Fitting a minibinder to a LytR/AlgR response regulator

How do you cover a surface where greasy side chains, charged groups and an exposed strand edge lie side by side? That is the problem posed by our target, a LytR/AlgR family response regulator transcription factor from Eubacteriales. All structures and binding outcomes here are model predictions, and experiments might disagree.

The target sequence is: MVTIAYCDDEKTQLQMIDSWMREELEALNIEYDIECYTSGAALLKDYERKDQSFDLILLDIDMPDMDGITVVGHLREIDEEVTVIFLSNMEDKVYDAFGYNVFKFVRKSEGEVGFKKAFKECIKQVELRRNTYVFHTSEGIMKLRENEIVYFETVMRAFYMQTTKGHYKIRVQKFEQILDSLNNHIYFSMPNRSCLVNMRYVKTINKKGEVVLMYGNKEEQMTLSRQKRKEFYDKFISYIKLR

Our 73-residue starting binder is: GRTFDFSQKFGDVTIDIRIEEDDDGLLDLDITARTNDANVDLDDMFELLAFVLDRFKIDPDNDIDLSFEFEFE

The binder lays its helix across the site and pairs its fourth strand with the target's strand edge. Residues numbered up to 73 below are the binder's, and higher numbers are the target's. Each variant is compared with its parent, the best design so far.

We begin with tyrosine in place of both Phe10 and Phe46, tryptophan in place of Asp44 and histidine in place of Glu69, and the variant ranks far worse. The parent's helix nestles Phe46 among the target's Arg200, Phe236, Tyr239, Ile240 and Arg243. An added hydroxyl might crowd that pocket, but the variant cannot be placed reliably.

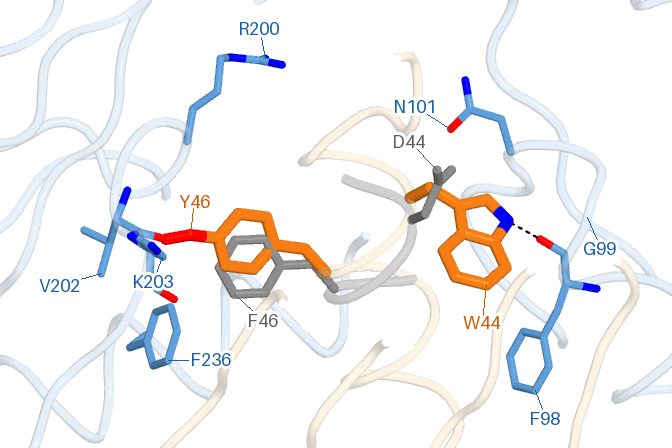
Tyrosine at 46 and tryptophan at 44 near Phe98, Arg200 and Phe236, with old side chains gray, new ones orange and target residues blue. Dashes in these pictures mark polar contacts in a single prediction; the text goes by what most predictions agree on, which may be fewer bonds.

Phenylalanine in place of Leu48, alanine in place of Leu49, tyrosine in place of Phe68 and leucine in place of Phe72 come out far behind in the prediction. All four originals make hydrophobic contacts. Alanine may leave Ile240 less covered, though without a dependable structure no single mutation can be blamed.

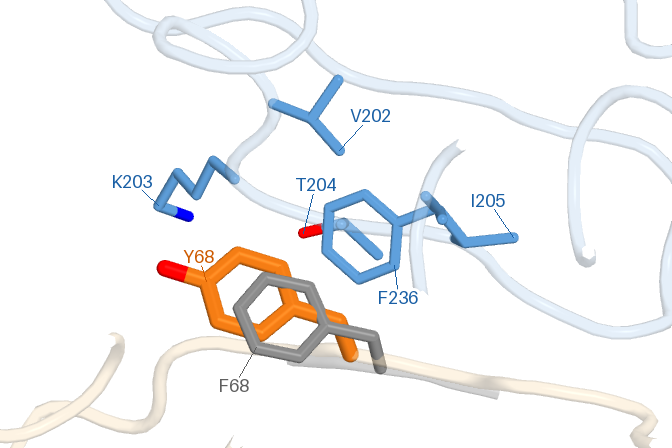
Tyrosine at 68, overlaid on the parent's pose, near Val202, Ile205 and Phe236.

With isoleucine in place of Phe46 and glutamate in place of Phe70, the design ranks far worse. Its placement is uncertain, but it gives up both the pocket's ring and a strand ring lying against Lys203 and Met214. A carboxylate is probably a poor neighbor for that methionine.

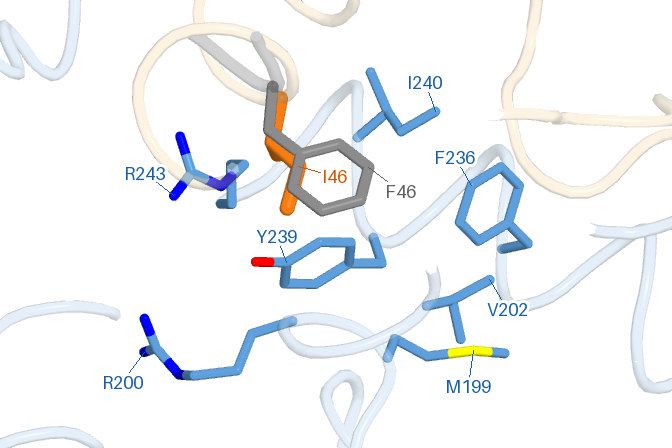
Isoleucine at 46, overlaid on the parent's pose, near Phe236, Tyr239 and Ile240.

Glutamine in place of Leu66 and aspartate in place of Glu69, both on the fourth strand, rank far worse. Leu66 rests against Tyr233 and Phe236, while Glu69 only grazes the target. No trustworthy complex emerges, but I suspect an amide suits that aromatic patch poorly.

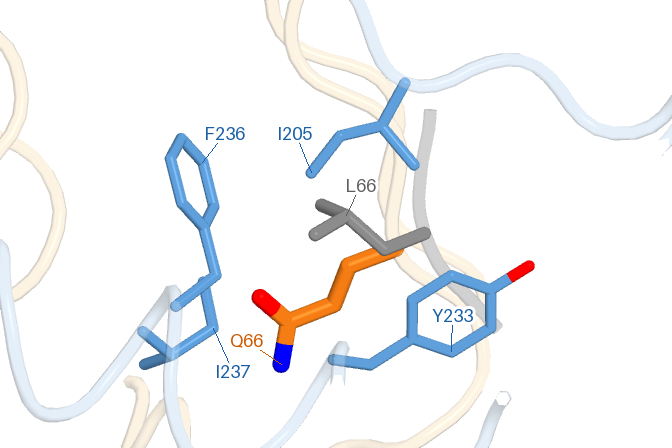
Glutamine at 66, overlaid on the parent's pose, near Tyr233 and Phe236.

Tryptophan in place of Leu42, glutamate in place of Phe56, asparagine in place of Asp63 and tyrosine in place of Ser67 come out far behind. Leu42 touches Tyr201, Val202 and Met214, whereas tryptophan meets only Lys203, perhaps because of its bulk. Salt bridges to Lys230, Lys207 and Arg200 also disappear, and new contacts with Asn206 and Lys241 apparently cannot compensate.

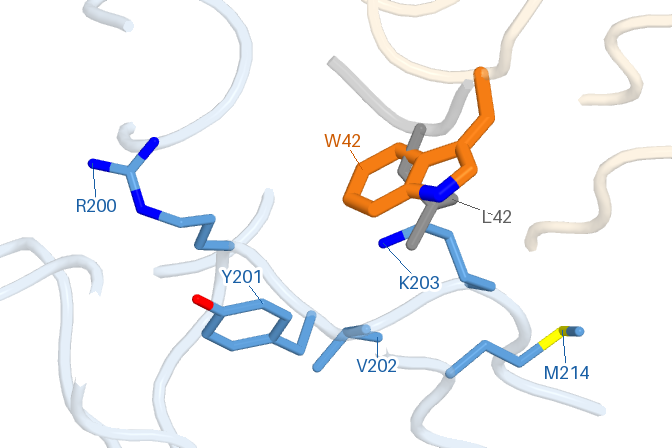
Tryptophan at 42 near Tyr201, Lys203 and Met214.

Arginine in place of Pro60, with methionine in place of Ile64, leaves the ranking about level. Methionine settles against Tyr233 and Ile237, which isoleucine only skims, but the loop arginine adds little and Asp63 loses its salt bridge to Lys230. The effects may cancel, and the parent stays.

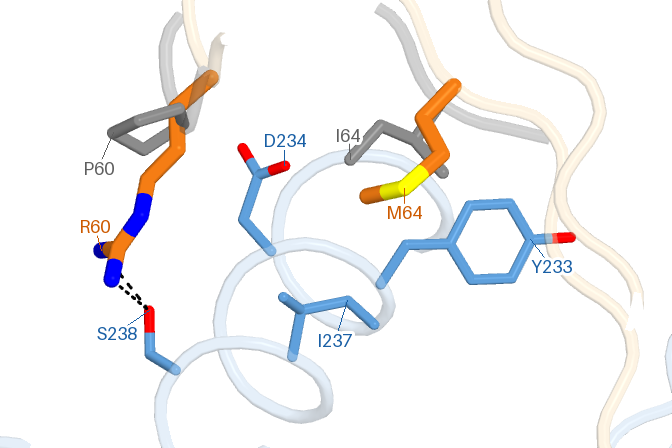
Methionine at 64 and arginine at 60 near Tyr233, Ile237 and Ser238.

On the helix, phenylalanine in place of Leu53 and lysine in place of Arg55 rank far worse. Position 53 trades Ile240 for Ile237, while the lysine just brushes Tyr95. The whole binder shifts and sheds other contacts, possibly to accommodate the larger ring.

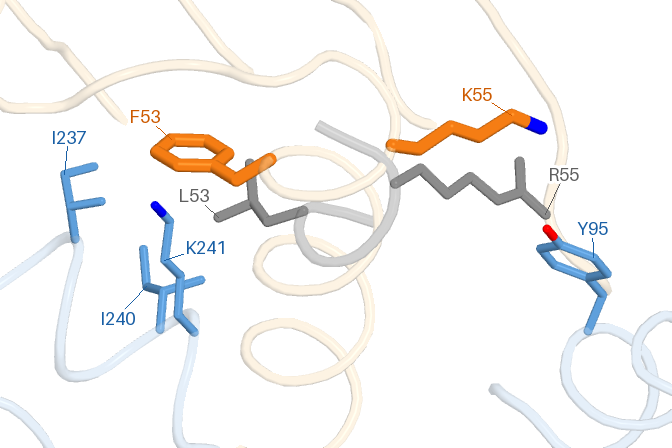
Lysine at 55 and phenylalanine at 53 near Tyr95, Ile237 and Ile240.

Now take valine in place of Ile31, methionine in place of Asp44, leucine in place of Phe51 and arginine in place of Phe68: this variant falls far behind. It has no reliable placement. One plausible cost is putting a charge where Phe68 meets Val202, Ile205 and Phe236.

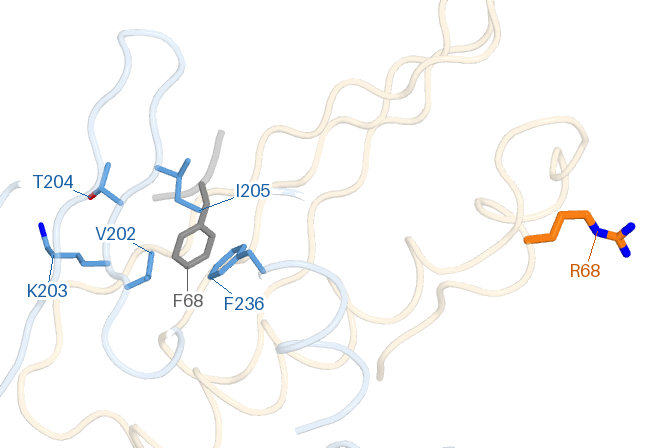
Arginine at 68, overlaid on the parent's pose, near Val202, Ile205 and Phe236.

Leucine in place of Asp43 and lysine in place of Glu47 rank far worse. In the parent, Asp43 pairs with Arg200 and Arg243, and Glu47 hydrogen-bonds to the backbone of Asn101 and Val102. The new arrangement is uncertain, but neither replacement side chain can accept a hydrogen bond.

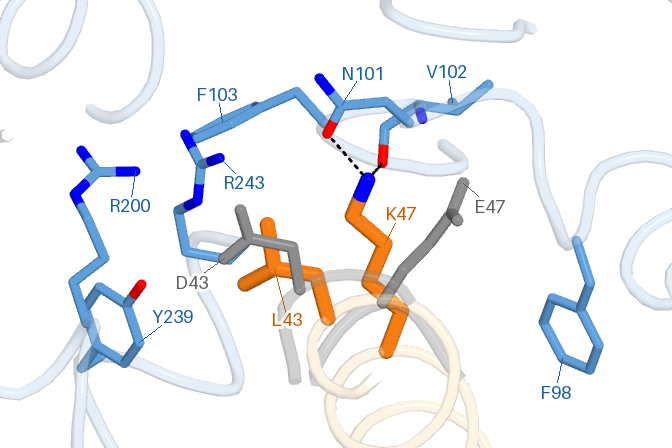
Lysine at 47 and leucine at 43 near Asn101, Arg200 and Arg243.

Glutamate in place of Asp43, glutamine in place of Asp44, histidine in place of Phe46 and asparagine in place of Glu47 come out ahead in the prediction. Glu43 keeps both salt bridges and adds a backbone hydrogen bond to Arg243, while Gln44 reaches Phe98 and Gly99. His46 keeps a ring in the pocket, now hydrogen-bonded to Tyr239 and the Val102-neighboring target backbone at Val202. Asn47 bonds to Arg243 and the Val102 backbone, and touches Phe98. The helix seems to satisfy more of the site's polar groups, though the credit cannot be divided. All four mutations carry forward.

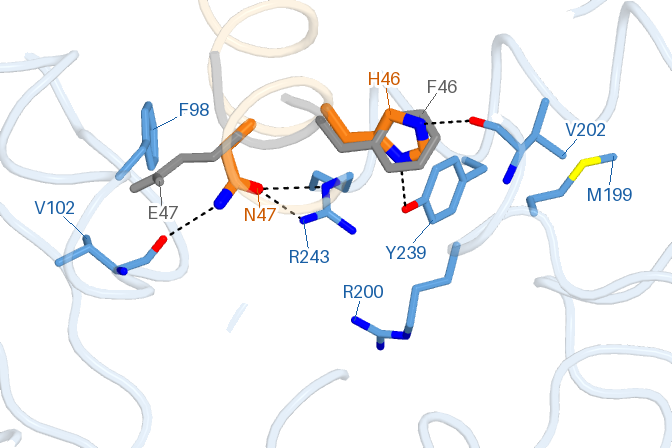
Histidine at 46 and asparagine at 47 near Val102, Val202, Tyr239 and Arg243.

Against this new parent, glutamate in place of Asp30 and leucine in place of Glu43 rank worse. Position 30, on the third strand, loses its salt bridge to Lys207. Leucine touches Asn101 and Arg243 but cannot pair with either arginine, so lost charge pairing is the likely cost.

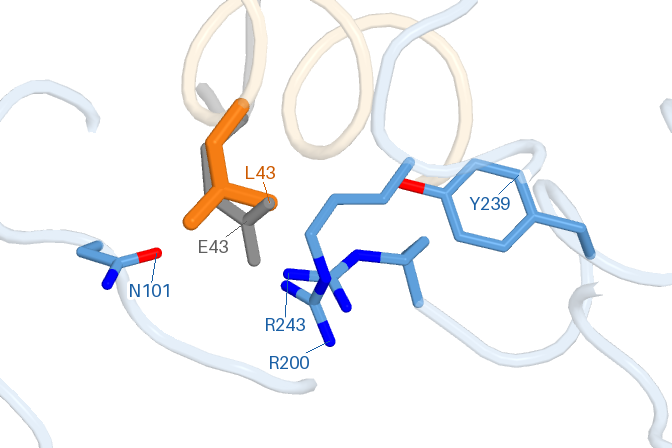
Leucine at 43 near Asn101, Arg200 and Arg243.

Glutamate in place of Leu29, arginine in place of Asp54 and aspartate in place of both Leu66 and Glu69 land far behind. No convincing complex is predicted. Position 54 now has the same charge as its former partner Arg107, and an acid at 66 probably suits Tyr233, Phe236 and Ile237 poorly.

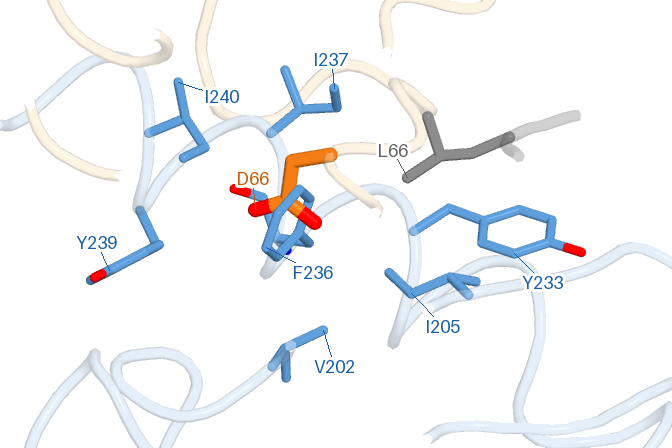
Aspartate at 66, overlaid on the parent's pose, near Tyr233, Phe236 and Ile237.

With valine in place of Leu48 and tryptophan in place of Ser67, the variant ranks worse. Tryptophan spreads beyond Lys207 to Ile205, Asn206, Arg229 and Tyr233. The shorter valine, however, loses Tyr95, and Gln44 and Asn47 leave Phe98. Losses along the helix may outweigh the strand's gains.

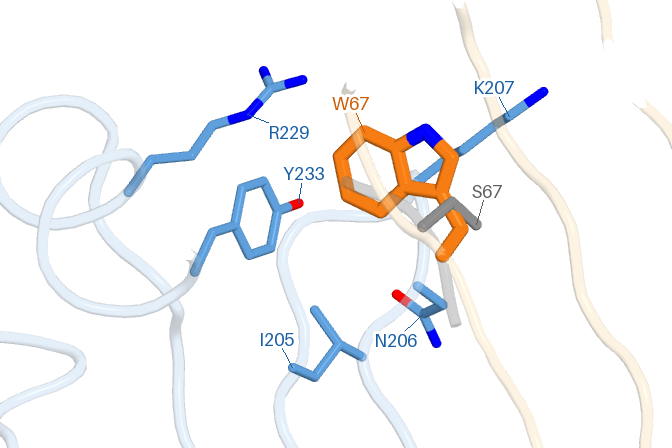
Tryptophan at 67 near Ile205, Lys207, Arg229 and Tyr233.

Tyrosine in place of both Phe51 and Phe68 ranks better. Tyr51 stays against Val94, Phe98 and Phe105 and gains a hydrogen bond to Glu91. Tyr68 keeps its backbone bond to Ile205 while adding packing against Thr204 and Ile205. Each seems to offer a hydroxyl without sacrificing a useful ring, and both carry forward. Tyr68 also appears in an earlier losing variant, so a group's outcome need not describe each member.

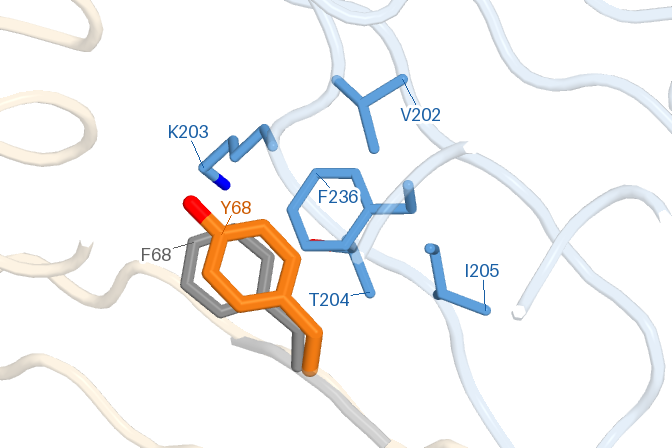
Tyrosine at 68 near Val202, Thr204, Ile205 and Phe236.

Phenylalanine in place of His46, glutamate in place of Tyr51, tryptophan in place of Arg55 and methionine in place of Phe72 come out far behind. The geometry is unresolved, but the side chains behind His46's hydrogen bonds and Arg55's salt bridge to Glu91 are gone. Glutamate at 51 may also repel Glu91.

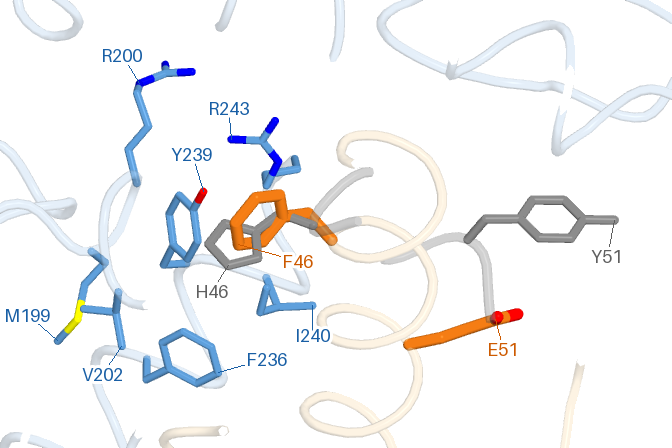
Phenylalanine at 46 and glutamate at 51, overlaid on the parent's pose, with Val202, Tyr239 and Arg243.

Leucine in place of each of Ile31, Ala50 and Tyr51, with asparagine in place of Glu43, ranks far worse. Ala50 sits against Ile240 and Arg243, where leucine may not fit, and the ring at 51 and charge at 43 vanish too. Without a credible structure, these remain guesses.

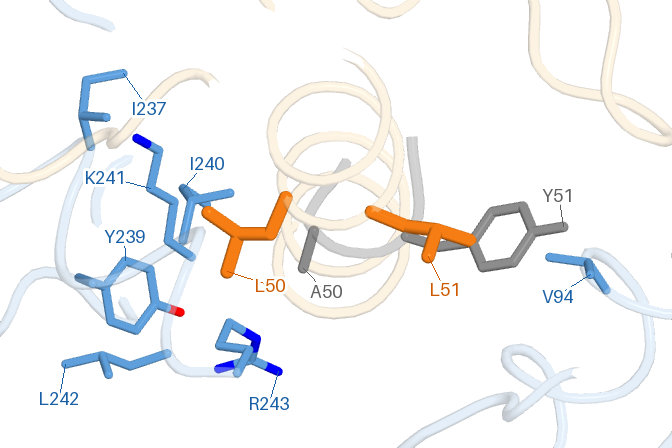
Leucines at 50 and 51, overlaid on the parent's pose, near Val94, Ile240 and Arg243.

Asparagine in place of Asp30 and lysine in place of Arg55 come out behind. Lysine preserves the salt bridge to Glu91, but the one from position 30 to Lys207 becomes a hydrogen bond, and Leu29 leaves Ile237. Those losses may explain the drop.

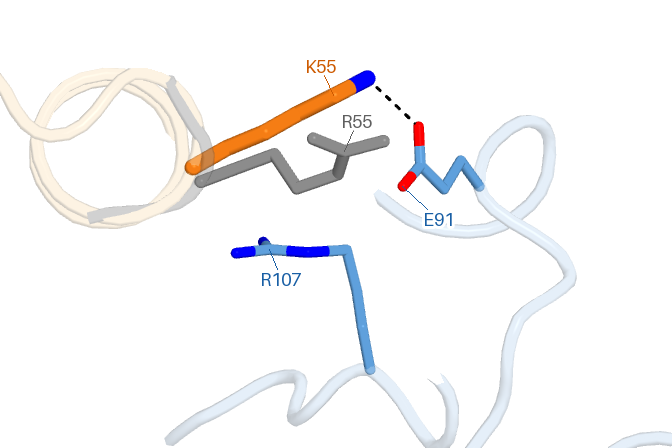
Lysine at 55 near Glu91 and Arg107.

The best design overall carries Glu43, Gln44, His46, Asn47, Tyr51 and Tyr68. It ranks far better than the start, with a confidently predicted interface.

Its sequence is: GRTFDFSQKFGDVTIDIRIEEDDDGLLDLDITARTNDANVDLEQMHNLLAYVLDRFKIDPDNDIDLSYEFEFE

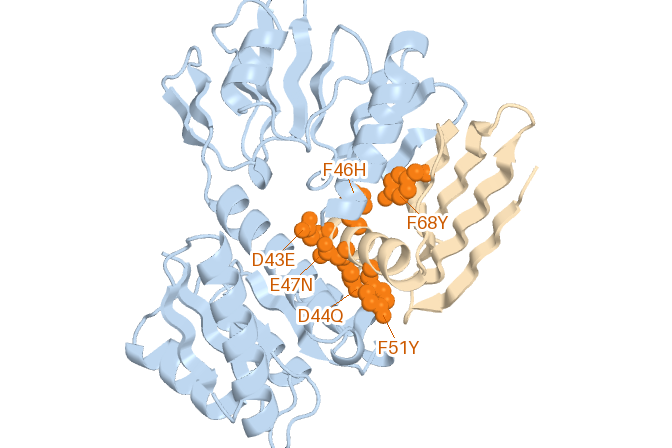
The final complex, with the target pale blue, the binder pale orange and side chains that differ from the start as orange spheres.

So what does this target want? On the binder's helix, the predictions favor an acid at 43 for Arg200 and Arg243, a compact hydrogen-bonding ring at 46 with amides at 44 and 47, and tyrosine at 51 reaching Glu91. Around these, they favor keeping leucines at 42, 48, 49 and 53 and a small residue at 50.

Along the paired strand, they favor leucine at 66 and aromatic rings at 68 and 70, with aspartate at 30 on the third strand meeting Lys207. Since every variant combines mutations, the warnings are inferences: avoid polar replacements at 66, charges at 68 or 70, extra bulk at 42, 50 or 53, and removing the acids at 30 and 43.